# An antibody Fv against a phage tail protein

The target is a phage tail protein from Gammaproteobacteria, possibly a single domain of it. Its site combines strands and loops near the N-terminus with a second stretch farther along the chain.

Target sequence: MRHLAIGDKVFAVSSDTPLTSFERRSSGSWNEVGLIGSARSEKVGRPLDFINISCKWLRDSAFDNVDDLRKMIDVPQQVSDGQGRNLGRWTIKSISEKRSAFINNGKAMVTNLDLGLQEYRGES

Starting Fv: VH: QITLKESGPTLVKPTQTLTLTCTVSGFSVSDRQMNWIRQPPGKALEWLGVIYKSAPPAYNAAFMSRLTITKDNSKNQVVLTMNNMDPVDTATYYCARGLGLDVTNSFAYWGQGTLVTVSS VL: DIQMTQSPSSLSASVGDRVTITCKASQDINYWLAWYQQKPGKAPKLLIYDAEVRATGVPDRFSGSGYGTDFTFTISSLQPEDIATYFCQQANRPPLTFGQGTKLEIK

Predicted starting complex, target first:
């Protein structure tokens, strides 16, 4: 069973790439506009959505999996949820990789990963 | 220039296994999702399944008990295997690819198709 | 599974006419909807993806619109070479499903 797919990159326990958390943030189109002695709302263009993904990977294959994700930075990808539902097009804007629990051959046995994705509303 | 071409038998007897090969040029099948889609004569297209770059294939539940999709990266090919063929499986079989990495489920690239007839 | 229902099933129009075909999804598919043209004996050709975006090389007379469950495909000025079957496809989730098609003839 998979948790998510970014393009062809599948996040799943079976691939040793499980998610810890998934957060999507959406904002409305109305802004507050200040007037003398008051405030009101003004409709503006709707801001892009953001997705934040956290992972904790416990296999030495984590380096190659993070490297695959680095190759996607700023390249629009289709994102699907675990049920295969199309979540739209997104770009990876940031990757934070923290390695720990090093063993005597220099490999990290724990990788904590945070991904920041921004909604993409351009044409292909 | 991207091209896809289906090849394999055009006549199969009931209960036999169908094997179709999609040969691709202009991109590497190792880098893209590849789909199989069929069209029975005079009927709507039916999506059969997709094979990913590095994940297990996903199949239409209606066919998944009889369907296997594999890749041969060295030959730049995708292979469809469908067991226990029946006359109702008579159709034109297509391989297809999405428009791009950000539009994978809308198919911009199709092979010309191969008609497979299942009869005694 | 998401069922795609097209209307009409066939249509006859004159060169220069505006042609409209509709497609209804049984469930919300956002704007993840594609339109294809298929001529006899040929593979489908992608015309529109994401409900309203023309694929590269597709003439401006072809357009699409819609969101949710109700979608519309329009040919603004029918040309002789537009004789074909047109069908929609939901691109929201597997199994990917197609409409039954609308056969377009020129009168």
């Amino acid at each position: 069973m998979r948790h998510l797919a970014i393009g062809d990159k599948v996040f799943a326990v079976s691939s040793d790439t499980p998610l810890t958390s998934f957060e999507r943030r959406s904002s409305g189109s109305w802004n507050e506009v200040g007037l003398i002695g008051s405030a009101r709302s003004e409709k503006v263009g709707r801001p892009l959505d953001f997705i934040n993904i956290s992972c904790k990977w416990l296999r030495d294959s984590a380096f190659d999996n993070v490297d695959d994700l680095r190759k996607m930075i700023d390249v629009p990808q289709q994102v699907s949820d675990g049920q295969g539902r199309n979540l739209g097009r997104w770009t990876i804007k940031s990757i934070s990789e923290k390695r720990s629990a090093f063993i005597n051959n220099g490999k990290a046995m724990v990788t904590n990963l945070d991904l920041g994705l921004q909604e993409y509303r351009g044409e292909s | 220039q991207i091209t896809l071409k289906e090849s394999g038998p055009t006549l199969v007897k009931p209960t036999q296994t169908l094997t179709l090969t999609c040969t691709v040029s202009g991109f590497s099948v190792s880098d893209r999702q590849m789909n199989w889609i069929r069209q029975p004569p005079g009927k709507a297209l039916e999506w059969l399944g997709v094979i990913y770059k590095s994940a297990p294939p996903a199949y239409n539940a209606a066919f998944m008990s009889r369907l296997t999709i594999t890749k041969d990266n060295s030959k730049n090919q995708v292979v469809l295997t469908m067991n226990n063929m029946d006359p109702v499986d008579t159709a034109t079989y297509y391989c297809a690819r999405g428009l791009g990495l950000d539009v994978t489920n809308s198919f911009a690239y199709w092979g010309q198709g191969t008609l497979v007839t299942v009869s005694s | 599974d998401i069922q795609m229902t097209q209307s009409p099933s066939s249509l006859s129009a004159s060169v220069g006419d505006r042609v409209t075909i509709t497609c209804k999804a049984s469930q919300d598919i956002n704007y993840w909807l594609a339109w294809y043209q298929q001529k006899p004996g040929k593979a489908p050709k992608l015309l529109i993806y994401d409900a309203e975006v023309r694929a590269t090389g597709v003439p401006d007379r072809f357009s699409g619109s819609g969101y949710g469950t109700d979608f519309t495909f329009t040919i603004s000025s029918l040309q002789p070479e537009d004789i074909a079957t047109y069908f929609c496809q939901q691109a929201n989730r597997p199994p990917l499903t197609f409409g039954q098609g609308t056969k377009l003839e020129i009168k």

All structures and outcomes here are computed, not measured, and real binding may differ. Numbering is sequential along each chain. Each mutant is compared with the parent sequence, meaning the best design so far.

## The heavy-chain loops

Does the heavy-chain Pro56Phe mutant show enhanced affinity over the parent sequence?

Prediction: No, diminished. Pro56, in CDR-H2, has no lasting contact with the target, and the mutant cannot be placed reliably, so contacts do not explain the loss. Proline stays.

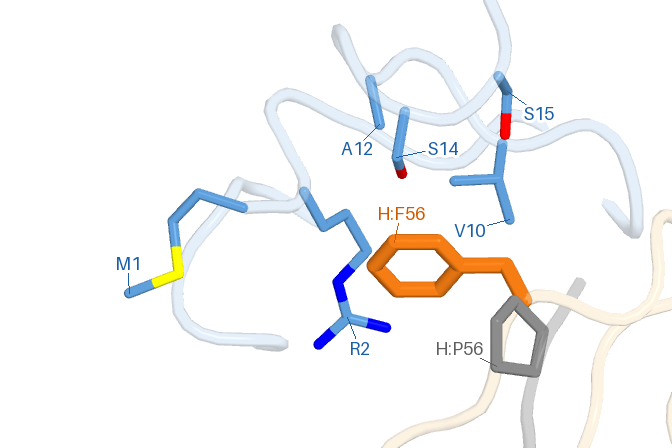
Heavy-chain Pro56Phe, with the old side chain gray, the new one orange, and target residues including Met1, Arg2, Val10 and Ala12 blue. Throughout, dashed lines are the polar contacts of just the one model drawn; the description keeps to bonds found in a majority of the models.

Briefly: what does heavy-chain Ser54Asn do to binding?

Prediction: No appreciable effect. In CDR-H2, serine grazes target Asp8. The longer asparagine also reaches target Lys9, Ser15 and Asp68, but probably too lightly to matter. It is not kept.

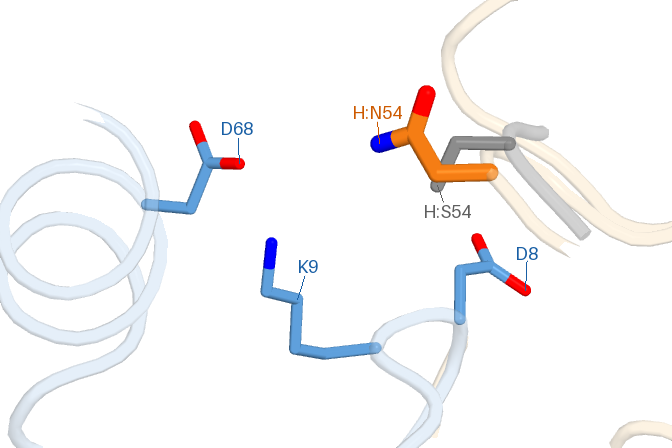
Heavy-chain Ser54Asn beside target Asp8, Lys9 and Asp68.

Does heavy-chain Asn105Asp impair binding to the target?

Prediction: No; binding is left about as it was. In CDR-H3, aspartate turns a glancing contact with target Gln78 into a hydrogen bond. Among other shifts, heavy-chain Asp102 loses its salt bridge to target Arg89, which may cancel the gain. The parent sequence stands.

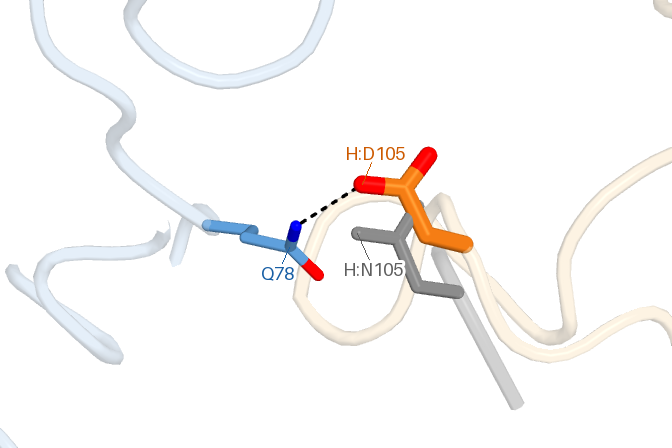
Heavy-chain Asn105Asp beside target Gln78.

After heavy-chain Ser54Asn and Pro56Phe together, how well does the antibody bind?

Prediction: Probably about as well as before. Asn54 now hydrogen-bonds to target Ser15 and the Val10 backbone, while Phe56 lies against target Met1, Arg2, Val10 and Ala12. Since Pro56Phe alone fares worse, asparagine seems to help accommodate the ring. However, the salt bridge from heavy-chain Asp102 to target Arg89 is again lost. The pair is set aside.

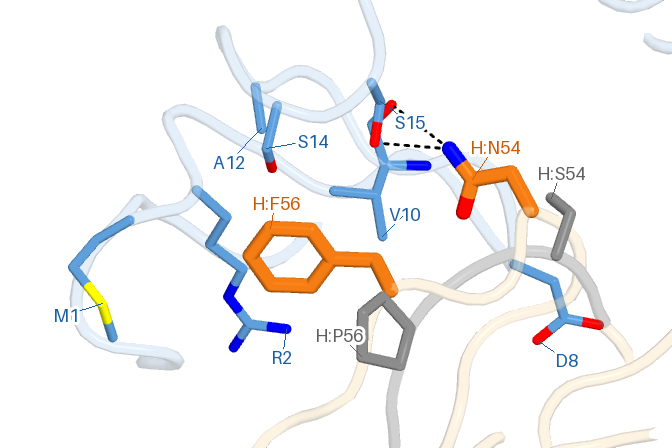
Heavy-chain Ser54Asn and Pro56Phe near target Met1, Arg2, Val10, Ala12 and Ser15.

Does the heavy-chain Asp102Tyr mutant hold on to the target more tightly?

Prediction: Seemingly not; its grip loosens greatly. This CDR-H3 aspartate rests against target Pro76, Gln77 and Arg89, pairing with the arginine's charge. The mutant has no dependable modelled position, so lost charge and added bulk both remain possible causes. Aspartate stays.

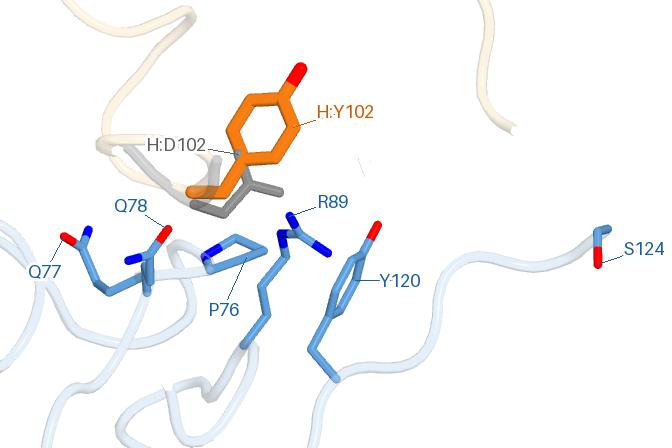
Heavy-chain Asp102Tyr among target Pro76, Gln77, Arg89 and Tyr120.

## CDR-L3 and the heavy-chain contacts

Does the light-chain Ala91Val and Pro94Asp mutant show enhanced affinity over the parent sequence?

Prediction: No, comparable. In CDR-L3, either residue at 91 bonds to target Asn86 through its own backbone. Asp94 keeps proline's packing against target Gly84, adding a backbone hydrogen bond there and a salt bridge to target Arg2. Heavy-chain Asp102 meanwhile loses packing against target Gln77 and Arg89, perhaps offsetting these gains. Neither substitution is kept.

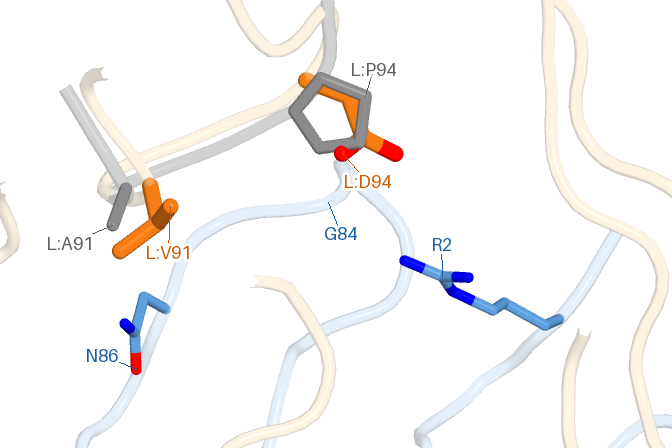
Light-chain Ala91Val and Pro94Asp with target Arg2, Gly84 and Asn86.

Briefly: what do heavy-chain Ser54Asn and Leu101Pro do to binding?

Prediction: They improve it. In CDR-H3, Pro101 preserves leucine's backbone hydrogen bond with target Gln78 and adds packing against target Gln77. Asn54 bonds to target Val10 and Ser15, and heavy-chain Arg32 gains a salt bridge to target Asp8. Proline may stiffen the loop in a useful shape. Ser54Asn alone is neutral, which points to proline or to the combination. Both enter the parent sequence.

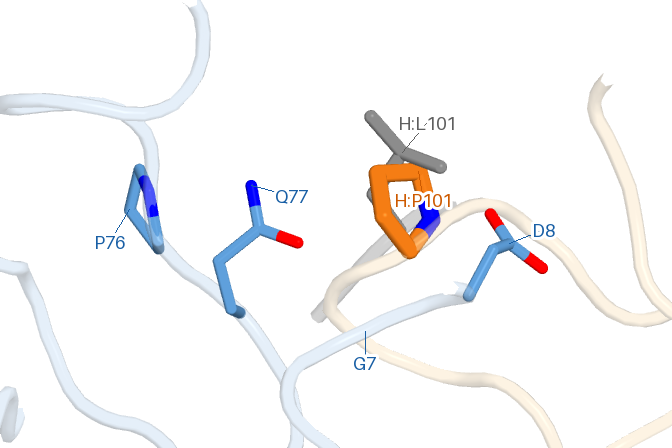
Heavy-chain Leu101Pro near target Gly7, Asp8, Pro76 and Gln77.

Do heavy-chain Asp102Tyr and light-chain Asn92Trp impair binding?

Prediction: Yes, binding is impaired. Tyr102 trades aspartate's hydrogen bond to target Ser124 for packing against target Tyr120, and heavy-chain Pro101 loses its hold on target Gln77. Trp92 keeps the backbone bond with target Asn86 and leans on target Arg85 and Asn86. Tyrosine is the likelier cause, given its earlier result alone, but tryptophan may contribute. Both are dropped.

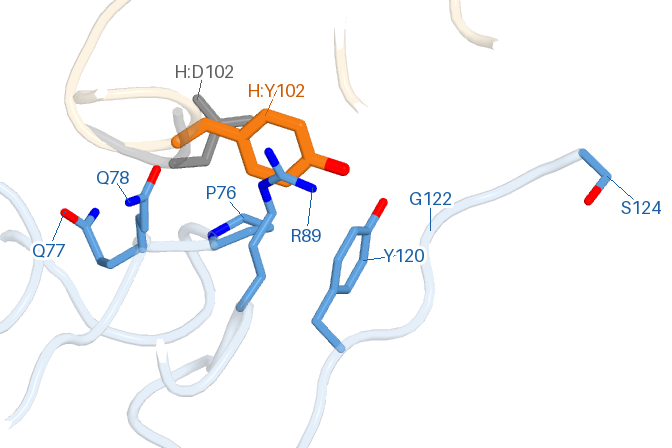
Heavy-chain Asp102Tyr with target Pro76, Arg89, Tyr120 and Ser124.

After heavy-chain Pro101Leu and Val103Asp, how well does the antibody bind?

Prediction: Probably less well than before. Leu101 retains proline's contacts and adds target Asp8, while Asp103 forms a salt bridge to target Arg89, which valine only brushes. Nearby, heavy-chain Asp102 loses its bond to target Ser124, and heavy-chain Thr104 its packing against target Gln78. Either substitution could be unsettling CDR-H3, and neither is kept.

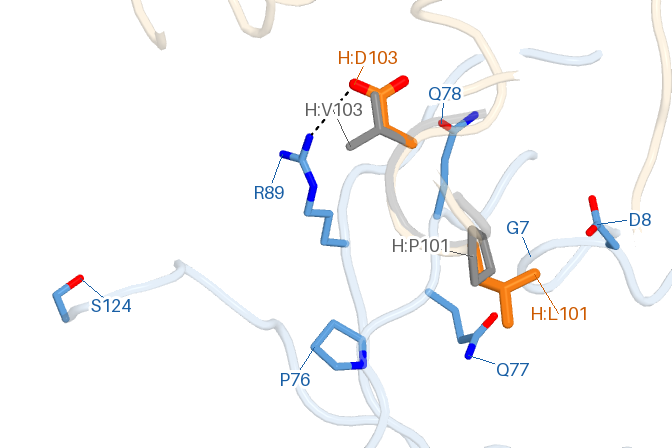
Heavy-chain Pro101Leu and Val103Asp near target Asp8, Gln77, Gln78 and Arg89.

## CDR-H1, CDR-L1 and neighboring loops

Does the mutant with heavy-chain Gln33Ala and light-chain Arg93Gln hold on more tightly?

Prediction: Seemingly not; its grip stays similar. In CDR-H1, alanine gives up glutamine's hydrogen bond to the target Gly7 backbone but keeps its own backbone bond to target Asp8. Gln93 still lies against target Arg85, without arginine's like charge. The effects may cancel, or both may be small. The parent sequence is unchanged.

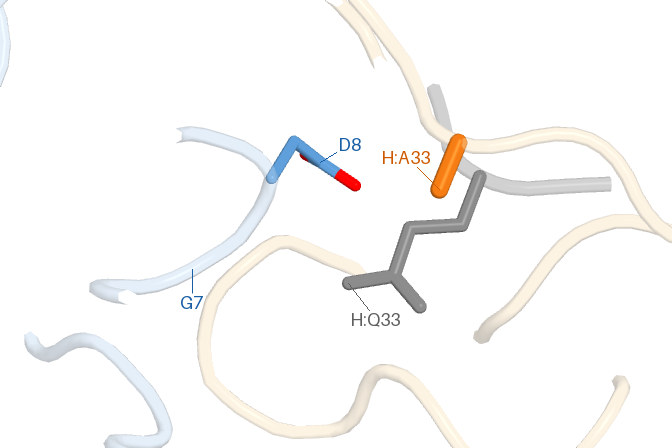
Heavy-chain Gln33Ala beside target Gly7 and Asp8.

Does the mutant with heavy-chain Asn54Ile and light-chain Trp32Thr show enhanced affinity?

Prediction: No, diminished. Isoleucine has no amide and loses the bonds to target Val10 and Ser15. In CDR-L1, tryptophan covers target Asn86 and Gly88, whereas the smaller threonine reaches only Asn86. The antibody shifts on the target, and CDR-H1 loses bonds to target Gly7 and Asp8. New salt bridges elsewhere apparently do not compensate. Either substitution could be responsible, and both are discarded.

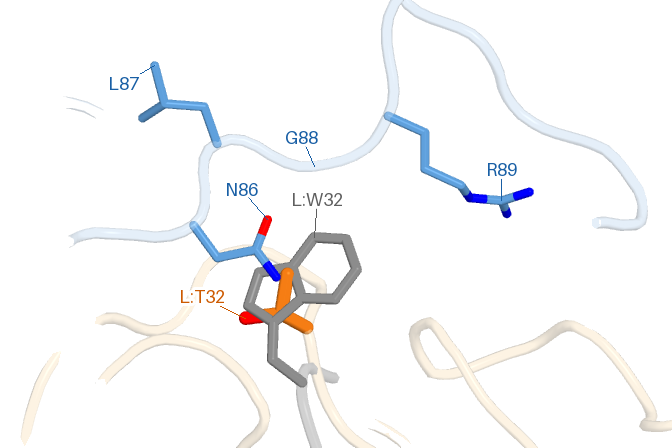
Light-chain Trp32Thr against target Asn86, Leu87, Gly88 and Arg89.

## Around CDR-H2 and CDR-H3

Briefly: what do heavy-chain Pro56Glu and Pro101Arg do to binding?

Prediction: They impair it severely. In the parent sequence, these prolines rest on target Ser14 and Gln77, respectively. Flexible, charged replacements might disturb both loops, but there is no trustworthy model of the complex to show a cause. Both prolines stay.

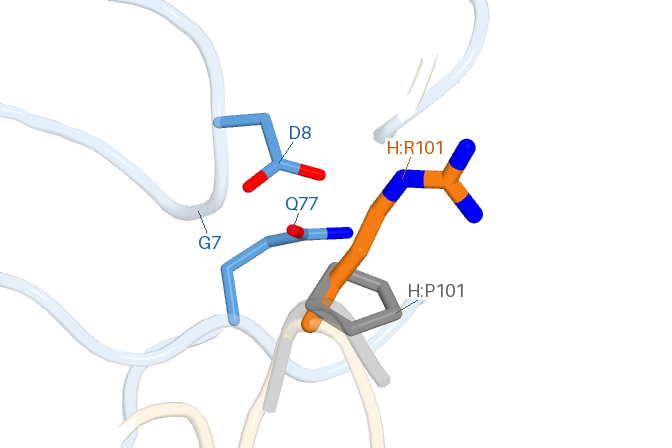
Heavy-chain Pro101Arg near target Gly7, Asp8 and Gln77.

Do heavy-chain Tyr52Phe and Thr104Tyr impair binding?

Prediction: No, they improve it. Phe52 meets target Arg2 and Val10 just as tyrosine does, so the hydroxyl appears dispensable. Tyr104 loses threonine's side-chain bond to target Gln78 but keeps the backbone bond and packing there. It also reaches target Gly7 and hydrogen-bonds to target Ser80. The new contacts are at 104, though neither substitution is tested alone. Both are carried forward.

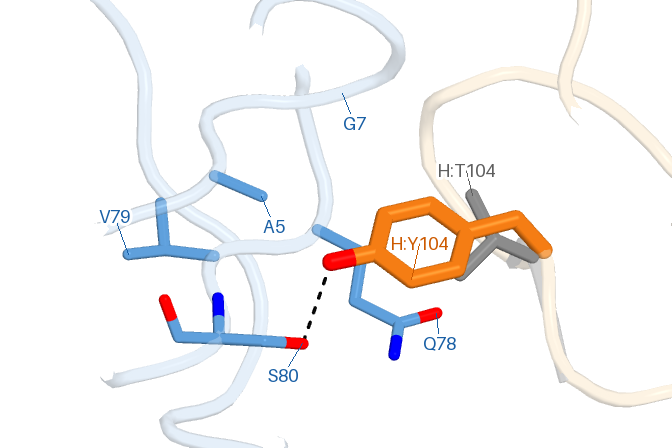
Heavy-chain Thr104Tyr with target Gly7, Gln78 and Ser80.

After heavy-chain Pro56Phe in this parent sequence, how well does the antibody bind?

Prediction: Probably better than before. Proline touches target Ser14, whereas phenylalanine spreads across target Met1, Arg2, Val10 and Ala12, a largely nonpolar surface suited to a ring. Heavy-chain Phe52 exchanges target Arg2 for Ala5 and Asp8. The same substitution is unfavorable in the starting design, so its value seems to depend on the intervening changes, plausibly including heavy-chain Asn54. It is kept.

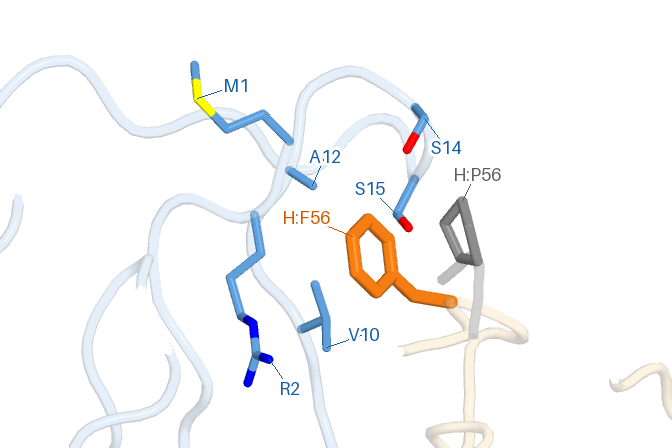
Heavy-chain Pro56Phe near target Met1, Arg2, Val10, Ala12 and Ser14.

Does the mutant with heavy-chain Tyr104Val and light-chain Pro94Gln hold on more tightly?

Prediction: Seemingly yes. Val104 gives up the bond to target Ser80 but retains packing against target Gly7 and Gln78 and the backbone bond to the latter. Gln94 still rests on target Gly84, adding a backbone hydrogen bond to it and a side-chain bond to target Arg2. Those bonds may help, but Asp94 makes similar contacts in a neutral mutant, so credit belongs to the pair. Both join the parent sequence.

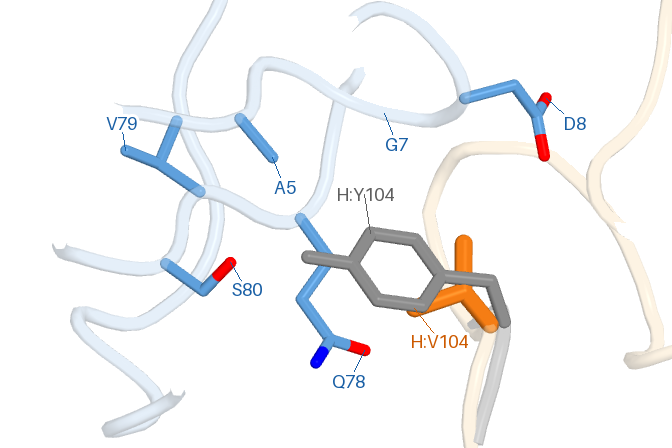
Heavy-chain Tyr104Val beside target Gly7, Gln78 and Ser80.

Does the heavy-chain Arg32Lys and Phe52Pro mutant show enhanced affinity over the parent sequence?

Prediction: No, diminished. Lysine keeps the charge but not arginine's salt bridge to target Asp8, perhaps because its reach is shorter. Pro52 touches target Val10 but loses the ring's contacts with target Ala5 and Asp8. Heavy-chain Gln33 and light-chain Gln94 also lose hydrogen bonds. Both substitutions may contribute, and neither is kept.

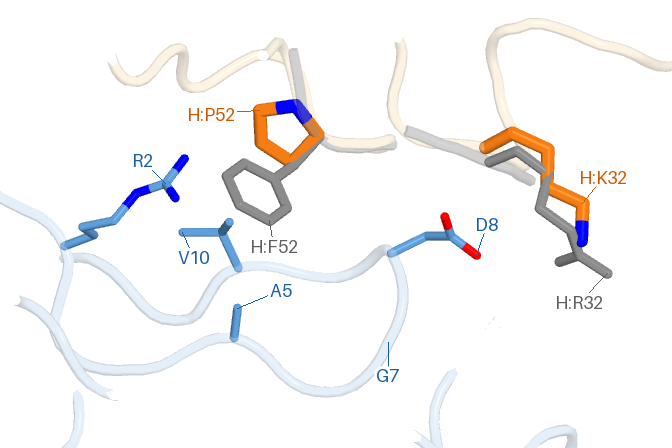
Heavy-chain Arg32Lys and Phe52Pro with target Ala5, Asp8 and Val10.

## The whole interface

The best design carries heavy-chain Tyr52Phe, Ser54Asn, Pro56Phe, Leu101Pro and Thr104Val, plus light-chain Pro94Gln. It is predicted to bind far better than the start, with a confidently modelled interface.

Final Fv: VH: QITLKESGPTLVKPTQTLTLTCTVSGFSVSDRQMNWIRQPPGKALEWLGVIFKNAFPAYNAAFMSRLTITKDNSKNQVVLTMNNMDPVDTATYYCARGLGPDVVNSFAYWGQGTLVTVSS VL: DIQMTQSPSSLSASVGDRVTITCKASQDINYWLAWYQQKPGKAPKLLIYDAEVRATGVPDRFSGSGYGTDFTFTISSLQPEDIATYFCQQANRQPLTFGQGTKLEIK

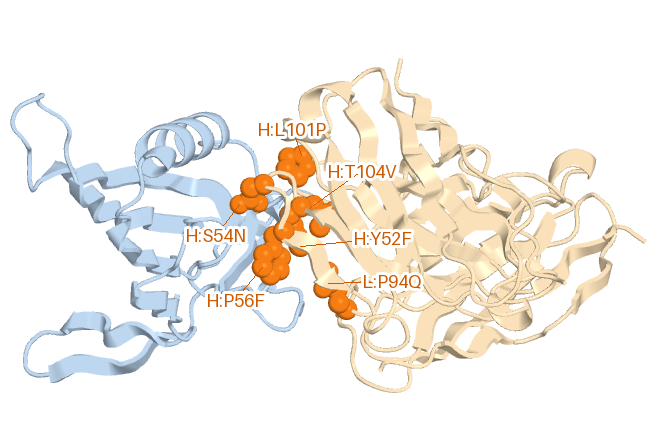
The final complex, with the target pale blue, the antibody pale orange and side chains that differ from the start as orange spheres.

Near the target's N-terminus, the predictions favor aromatic rings at heavy-chain 52 and 56 around target Val10, with heavy-chain Asn54 bonding to that residue's backbone. Heavy-chain Arg32, Gln33 and Lys53 surround target Asp8, and the lysine also pairs with target Asp68.

Along target Pro76 to Gln78, they favor compact heavy-chain residues: proline at 101, aspartate at 102 and valine at 104, where tyrosine also fits. Across target Gly84 to Arg89, the favored light chain supplies a broad ring at 32, an acid at 50, backbone hydrogen bonds from 91 and 92, and a polar glutamine at 94.

The predictions disfavor tyrosine at heavy-chain 102, and phenylalanine at heavy-chain 56 without supporting changes. On the less certain evidence of paired substitutions, they also disfavor charges at heavy-chain 56 and 101, replacing heavy-chain Arg32, Asn54 or Pro101, and removing the rings at heavy-chain 52 or light-chain 32. An added salt bridge is not enough to ensure a predicted gain, so each substitution is best judged together with the contacts it displaces.